# Nanobody changes against DNA polymerase III subunit epsilon

The target is DNA polymerase III subunit epsilon from Youngiibacter.

Target sequence: METRIIKEYTVIDVETPNAKNDSICSIALLRVKEGKVVSKEYHLVDPEDYFDQFNVRLHGISKTMVKGSPSFSELWRRIGHHFNDGIIVAHNATFDLNVLAKSLRRSNLDVPDFRYVCTYRLSKAVNMGLRRHGLSYVCEYYGIGLEDHHNALCDAVACQEVFARINRSRPVTYADISVSSFSRG

Starting nanobody, numbered sequentially along the chain: QVQLQESGGGLVQPGGSLRLSCAASGSVSSIAARGWYRQTPGNQRELVATIDADDGKQYADSLKGRFTISRENAENTVYLQMNSLKPEDTAIYYCKYLGKDSTGLAYLYWGQGTQVTVSS

Backbone model:
């Protein structure tokens, strides 16, 4: 069992314009080194697709707000290295990464073998008395502020704080990494 | 950098009205959206209303019909008109701007908040 502690990773969160879950309208990326956030990026993305009113009400991003933003393929040229070369952290990570995999296929881009750690799954493993492990509940459990839930940047910051709290009490190691290209999803 | 300043909060009787203003200073390539949020002690901030660059508006369902968001382009200001105020509207109200630059990077700006108190 690999016991090396994960010291470098990128926390992500995405928002989607509709229920097809094959495009994104925003993404946040927090680069973490040695427990410190060394950069924060928050991008609006033109999904080149329709926006469901339910999604707009949930995350607050409308079609008008993304006018003039890069397409997904344009953005990926700048951010894809985080996914090719690094470890990804997200809350309920299989959702975000499956959306990204579908977005990549829709754009005729190669889907990497994502290396990732899911804080939802970590919370289930370590917080056995907690009944619900959605981001807002885990944040409440740890006393972590969640000022604008369903905003990608806010949720990524909160996810990093959850990761840090779990890692402090139960170090997160390379044994905790999952690998998938989500080819079946 | 964009700096946000709220004004117009205060004490009001039930059934009364208030108009909140939020003025932005500094420079951003463009503002994609402006909004109002509110927060009571021990709770998450909740959306009140947003307005985008095409004057598309969204309201929290529970507040529909009592509150109106608007903006003034020339002054880079967003307003929240609050009518028929109820004690449950008591909260700190925050304005939020969503900016973006020519490379697609986006930025969230929050004001410091203004207290609205509706006393019964």
């Amino acid at each position: 069992m690999e016991t090396r502690i994960i010291k470098e990773y990128t926390v992500i969160d995405v928002e989607t314009p509709n229920a097809k879950n094959d495009s994104i309208c925003s993404i946040a990326l927090l680069r973490v080194k040695e427990g410190k956030v060394v950069s924060k990026e928050y991008h609006l993305v033109d999904p080149e697709d329709y926006f469901d009113q339910f999604n707009v009400r949930l995350h607050g991003i409308s079609k008008t707000m993304v006018k003039g933003s890069p397409s997904f393929s344009e953005l990926w040229r700048r951010i894809g290295h985080h996914f090719n070369d690094g470890i990804i952290v997200a809350h309920n990570a299989t959702f975000d990464l499956n959306v990204l995999a579908k977005s990549l296929r829709r754009s005729n881009l190669d889907v990497p073998d994502f290396r990732y750690v899911c804080t939802y799954r970590l919370s289930k493993a370590v917080n056995m008395g907690l009944r619900r492990h959605g981001l807002s509940y885990v944040c409440e459990y740890y006393g972590i502020g969640l000022e604008d839930h369903h905003n990608a940047l806010c949720d990524a910051v909160a996810c990093q704080e959850v990761f840090a709290r779990i890692n402090r009490s139960r170090p997160v190691t390379y044994a905790d990494i999952s690998v998938s290209s989500f080819s079946r999803g | 950098q964009v700096q946000l300043q709220e004004s117009g909060g205060g004490l009001v009787q039930p059934g009364g009205s208030l108009r909140l203003s939020c003025a932005a200073s500094g420079s951003v390539s463009s503002i994609a959206a402006r909004g109002w949020y509110r927060q009571t002690p021990g709770n998450q901030r909740e959306l009140v209303a947003t307005i985008d660059a095409d004057d598309g508006k969204q309201y929290a369902d529970s507040l529909k019909g009592r509150f109106t968001i608007s903006r003034e382009n020339a002054e880079n200001t967003v307003y929240l008109q609050m009518n028929s105020l109820k004690p449950e509207d008591t909260a700190i109200y925050y304005c939020k701007y969503l900016g973006k630059d020519s490379t697609g990077l986006a930025y969230l700006y929050w004001g410091q908040g203004t207290q609205v108190t509706v006393s019964s």

Every structure and outcome here is a computed prediction, not a laboratory measurement.

## Round 1: Gln58Ile

Is Gln58Ile predicted to help or hurt binding? It helps. In the binder's CDR2, Gln58 hydrogen-bonds to target Gln53, whereas isoleucine rests against target Val56 and Arg57. A branched hydrocarbon probably suits this helical patch better than an exposed polar bond does. This variant becomes the current lead.

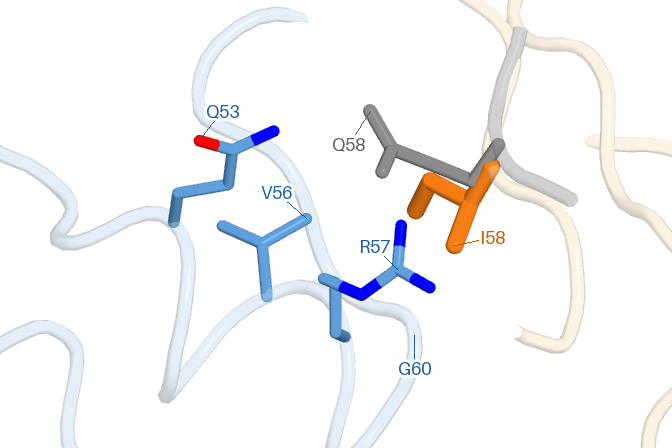
Gln58Ile beside target Gln53, Val56, Arg57 and Gly60, with the old side chain gray, the new one orange and target residues blue. These views use one predicted model apiece and draw its polar contacts as dashes; the text goes by what most predictions agree on, which may be fewer bonds.

## Round 2: Ala53Ser

Is the Ala53Ser variant predicted to bind better than, worse than or the same as the current lead? About the same. Either residue at this CDR2 position only grazes target Thr64, so the added hydroxyl seems to offer little. Ala53 stays.

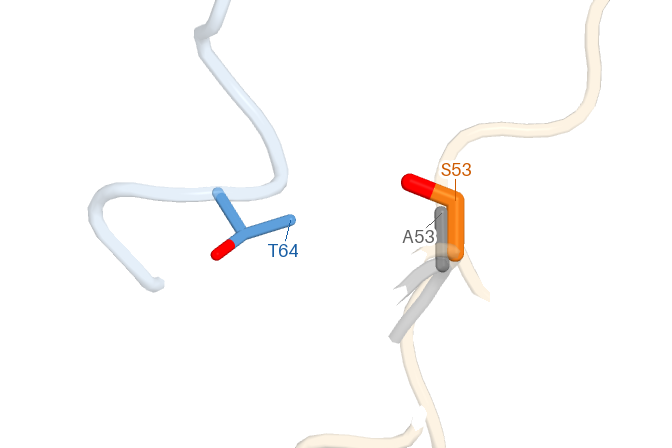
Ala53Ser beside target Thr64.

## Round 3: Ala32Leu

True or false: Ala32Leu changes predicted binding very little. False; it deteriorates. Ala32 in CDR1 sits against target Met65, but leucine only brushes Met65 and Leu44. Binder Leu98 also loses target Tyr42 and Leu44, and binder Leu108 loses target Leu153. The extra bulk may displace CDR3, and the change is dropped.

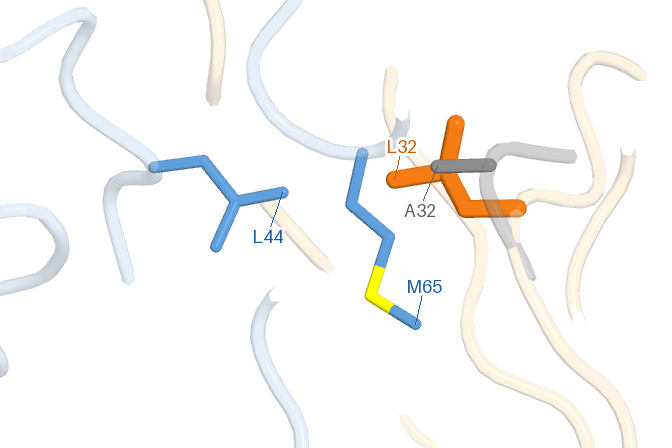
Ala32Leu beside target Leu44 and Met65.

## Round 4: Leu98Ala/Thr103Asn

Would Leu98Ala/Thr103Asn be expected to impair recognition of the target? Yes, severely, and no reliable binding arrangement emerges. In the current lead's CDR3, Leu98 lies against target Tyr42 and Leu44, while the Thr103 backbone hydrogen-bonds to target Arg78. Losing leucine's hydrophobic reach is a plausible cause, but the two changes cannot be separated. Neither is kept.

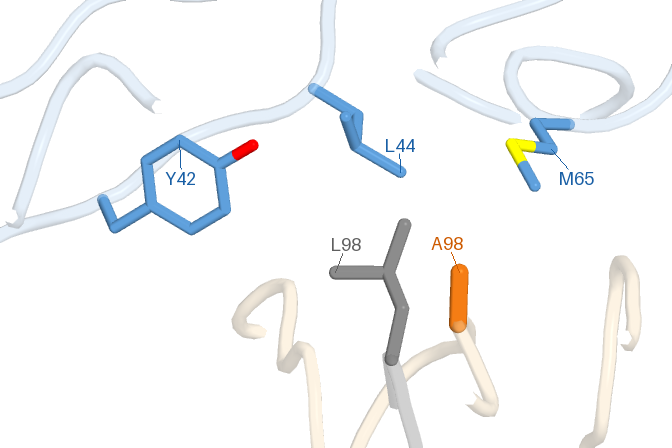
Leu98Ala beside target Tyr42, Leu44 and Met65.

## Round 5: Gly104Asp/Leu105Phe/Leu108Val

Does Gly104Asp/Leu105Phe/Leu108Val help or hurt in the prediction? It hurts badly, leaving the binder's placement uncertain. Beforehand, Gly104 forms a backbone hydrogen bond with target Leu44, Leu105 contacts target Glu41 and His43, and Leu108 contacts target Tyr42 and Leu153. This stretch of CDR3 follows a target strand, and the combination may spoil that fit. All three are discarded.

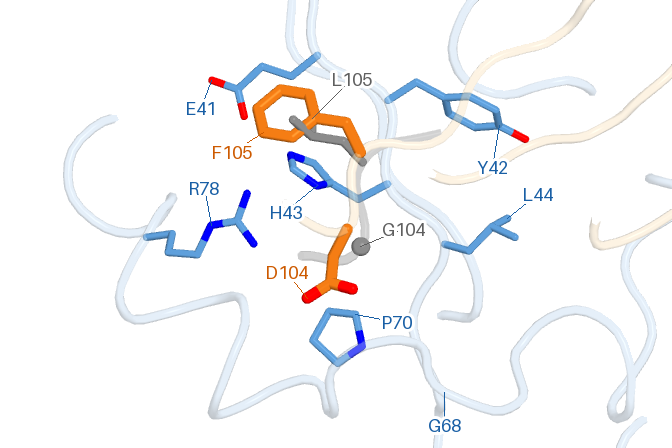
Gly104Asp and Leu105Phe beside target Glu41, Tyr42, His43, Leu44, Gly68, Pro70 and Arg78.

## Round 6: Leu105Glu

Is predicted binding better, worse or the same with Leu105Glu? Worse. Leucine in CDR3 lies across target Glu41 and His43, whereas glutamate keeps only His43. Repulsion between the two glutamates is a likely reason, and the current lead stands.

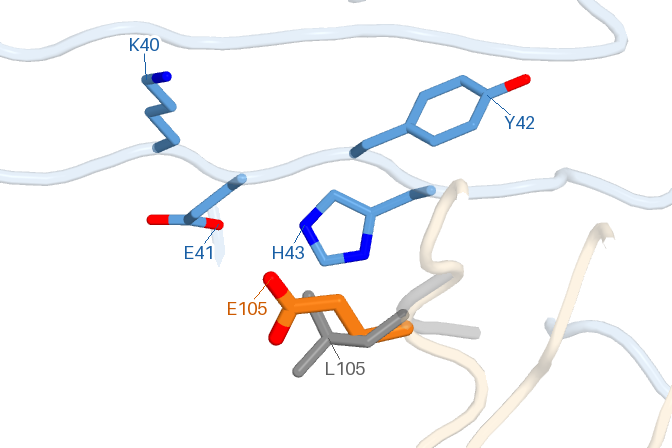
Leu105Glu beside target Lys40, Glu41, Tyr42 and His43.

## Round 7: Ser29Leu/Thr50Leu

True or false: Ser29Leu/Thr50Leu makes little difference to predicted binding. False; it improves. Position 29 in CDR1 has no lasting target contact either way. In CDR2, Thr50 only skims target Met65, while leucine settles against both Met65 and Gly60.

That hydrophobic contact is the likelier source of the gain, though neither change is tested alone here. The gain comes despite lost contacts from binder Tyr37, Asp52 and Leu98 to target Asp148, Ser62 and Tyr42, respectively. Both changes join the current lead.

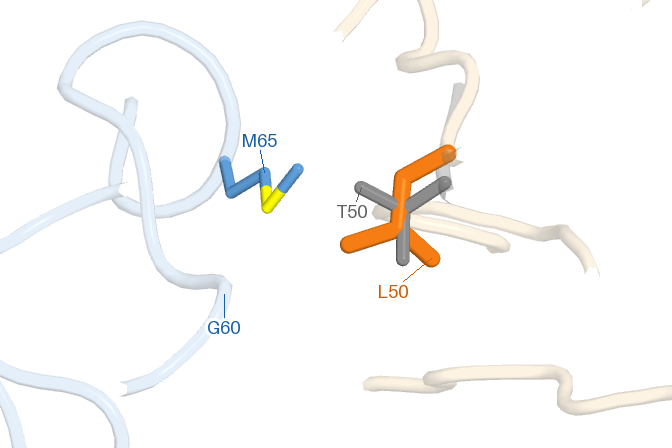
Thr50Leu beside target Gly60 and Met65.

## Round 8: Ala33Gly/Arg34Met/Leu105Arg

Ala33Gly/Arg34Met/Leu105Arg would impair predicted recognition: is that true? No, recognition improves. In CDR1, Gly33 loosens alanine's contact with target Met65, and position 34 has no persistent target contact before or after. In CDR3, Arg105 keeps leucine's contacts with target Glu41 and His43 and adds a hydrogen bond to the target Lys40 backbone. Binder Leu98 regains target Tyr42, while binder Leu108 loses its close fit to target Tyr42 and Leu153.

A long, positive side chain plausibly suits the neighborhood of target Glu41, consistent with round 6, but the credit belongs to the trio. All three are carried forward.

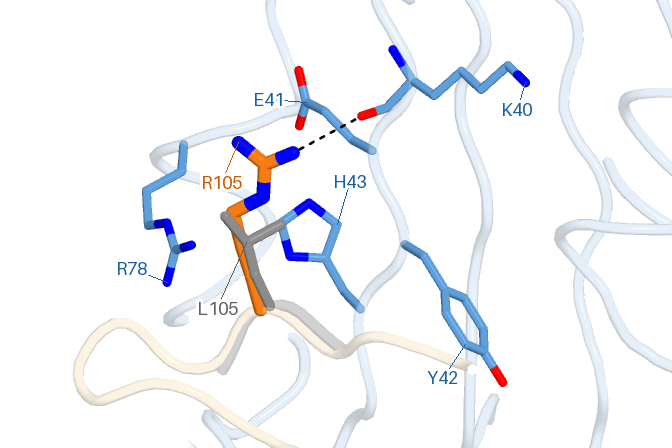
Leu105Arg beside target Lys40, Glu41, Tyr42, His43 and Arg78.

## Round 9: Gly33Ser/Leu108Ala

Should Gly33Ser/Leu108Ala help or hurt predicted binding? It hurts. Ser33, like glycine, hardly reaches target Met65. Leu108 brushes target Tyr42, Asp148 and Asn151, while alanine brushes only Asn151.

Binder Ala32, Leu50 and Asp52 all lose their hold on target Met65. Binder Ile31 and Leu98 pick it up, and binder Lys100 gains a hydrogen bond to target Ser69. This rearrangement may be the cost, though either change could cause it. Neither is kept.

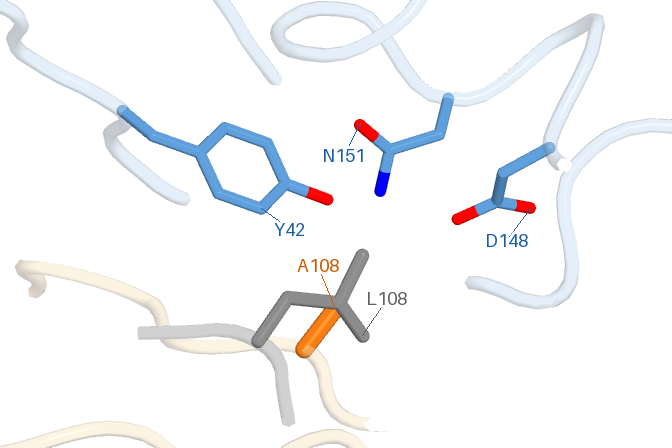
Leu108Ala beside target Tyr42, Asp148 and Asn151.

## Round 10: Asp54Phe/Leu98Arg/Gly104Trp

Is Asp54Phe/Leu98Arg/Gly104Trp predicted to be better, worse or the same? Far worse, with no dependable pose. In the current lead, CDR2's Asp54 touches target Thr64 and forms a salt bridge with target Lys67. Leu98 rests on target Tyr42 and Leu44, and Gly104 lightly touches target His43, Leu44 and Pro70. Losing the salt bridge, burying a charge or crowding the loop could each contribute. The set is dropped.

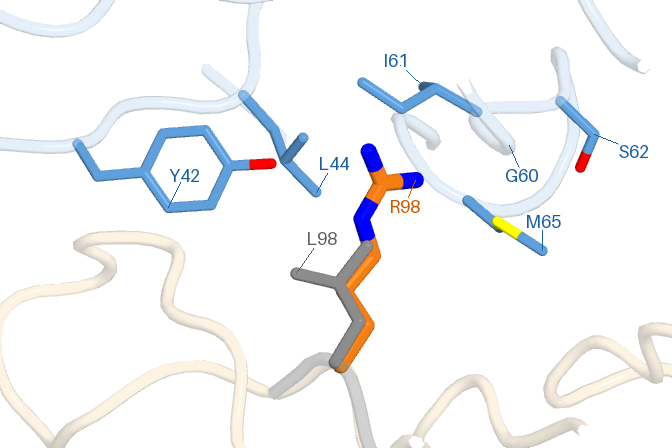
Leu98Arg, with the variant laid onto the earlier design's pose, beside target Tyr42, Leu44, Gly60, Ile61, Ser62 and Met65.

## Round 11: Asp52Asn

True or false: Asp52Asn leaves predicted binding nearly unchanged. False; it deteriorates sharply. Asp52 in CDR2 sits against target Thr64 and Met65. Asparagine keeps Met65 and hydrogen-bonds to Thr64, while binder Asp61 gains contact with target Arg57 and binder Lys100 loses target Leu44. These shifts do not explain so large a loss, though the missing negative charge may matter. Asp52 stays.

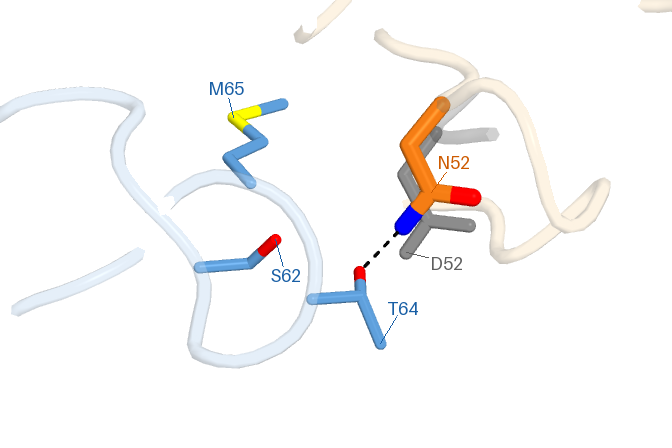
Asp52Asn beside target Ser62, Thr64 and Met65.

## Round 12: Leu50Ala

Would Leu50Ala impair recognition in the prediction? Yes. Leucine covers target Gly60 and Met65, whereas alanine scarcely reaches Met65. New hydrogen bonds from binder Arg45 and Asp52 to target Glu147 and Ser62 apparently do not compensate, nor does binder Asp61 meeting target Arg57. This supports the hydrophobic explanation of round 7, and Leu50 stays.

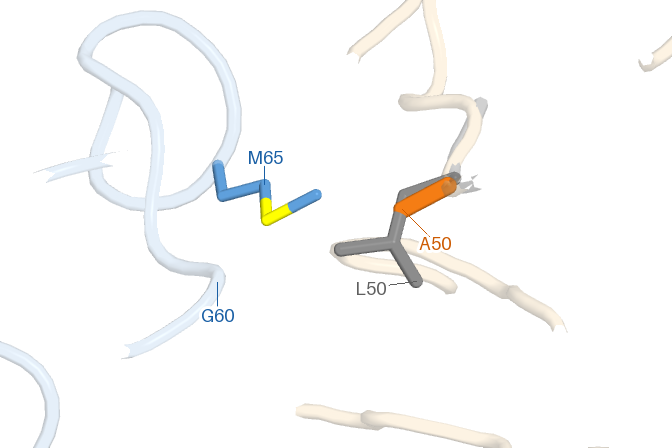
Leu50Ala beside target Gly60 and Met65.

## Round 13: Ile58Asp/Leu108Glu

Is Ile58Asp/Leu108Glu expected to help or hurt? It hurts greatly. Asp58 trades isoleucine's contact with target Val56 for a salt bridge to target Arg57. Glu108 replaces leucine's light contacts with hydrogen bonds to target Tyr42 and Asn151, but brings its charge close to target Asp148.

Binder Arg45 and Asp52 gain hydrogen bonds, while binder Leu98 and Lys100 lose target Tyr42 and Leu44, respectively. Repulsion and lost hydrophobic contact probably outweigh the new polar bonds. Both changes are discarded.

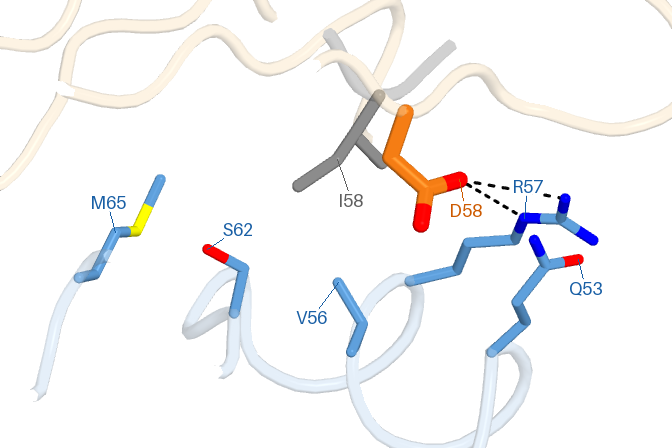
Ile58Asp beside target Gln53, Val56, Arg57, Ser62 and Met65.

## Round 14: Ala32Gly/Leu98Arg

Does Ala32Gly/Leu98Arg make predicted binding better, worse or the same? Much worse, and the complex cannot be modelled with confidence. The pair removes the methyl group resting on target Met65 and puts a charge where leucine meets target Tyr42 and Leu44. Every variant lacking Leu98 fares very poorly, which suggests it matters, although it is never changed alone. The current lead stands.

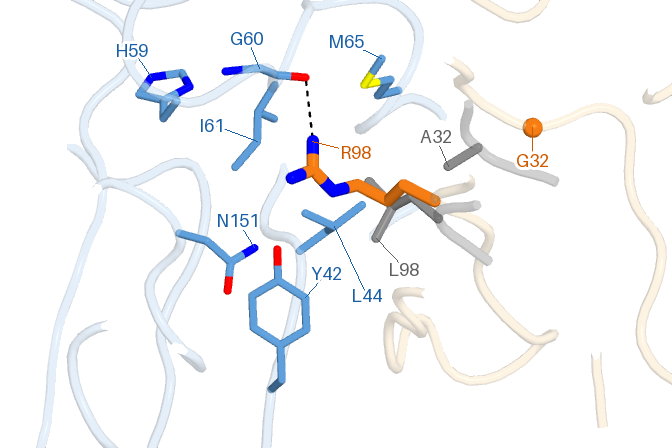
Leu98Arg and Ala32Gly beside target Tyr42, Leu44, His59, Gly60, Ile61, Met65 and Asn151.

## Round 15: Leu50Trp

True or false: Leu50Trp has little effect on predicted binding. False; it falls steeply. Tryptophan keeps target Met65 but loses Gly60. Binder Leu47 also leaves target Arg57, while binder Asp52 gains a hydrogen bond to target Ser62. The site appears to suit a medium-sized hydrophobic group, with alanine too small and tryptophan too bulky. Leu50 stays.

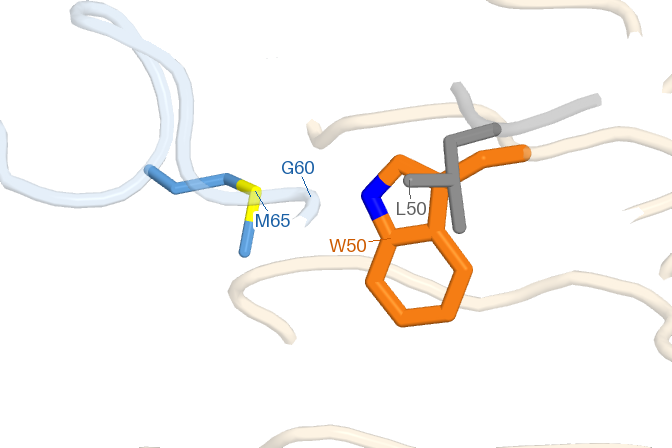
Leu50Trp beside target Gly60 and Met65.

## What this target wants from a binder

The best design comes from round 8 and carries Ser29Leu/Ala33Gly/Arg34Met/Thr50Leu/Gln58Ile/Leu105Arg. It is predicted to bind far better than the starting nanobody, with a confidently modelled interface.

Final sequence: QVQLQESGGGLVQPGGSLRLSCAASGSVLSIAGMGWYRQTPGNQRELVALIDADDGKIYADSLKGRFTISRENAENTVYLQMNSLKPEDTAIYYCKYLGKDSTGRAYLYWGQGTQVTVSS

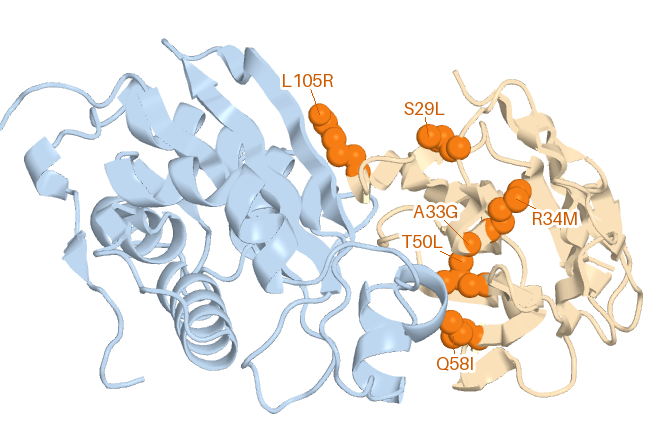
The whole final complex, with the target pale blue, the binder pale orange and side chains that differ from the start as orange spheres.

The predictions favor closely sized hydrophobic side chains along the target's helical surface: small Ala32 and medium Leu50 around target Met65, and Ile58 against target Val56. They also favor keeping Asp52 beside target Thr64. The final model has salt bridges from binder Asp54 and Asp61 to target Lys67 and Arg57, though neither is tested alone.

In CDR3, the favored design keeps Leu98 on target Tyr42 and Leu44, with Ala106 pairing its backbone with that of Tyr42. Binder Lys100 hydrogen-bonds to the backbone of target Met65 and Lys67, and long, positive Arg105 lies beside target Glu41.

The predictions disfavor extra bulk at binder positions 32 and 50, shrinking Leu50, neutralizing Asp52 and placing an acid at 105. Combinations that replace Leu98 or Gly104, or put acids at 58 and 108, also fare badly. A new hydrogen bond or salt bridge does not by itself make a better predicted binder.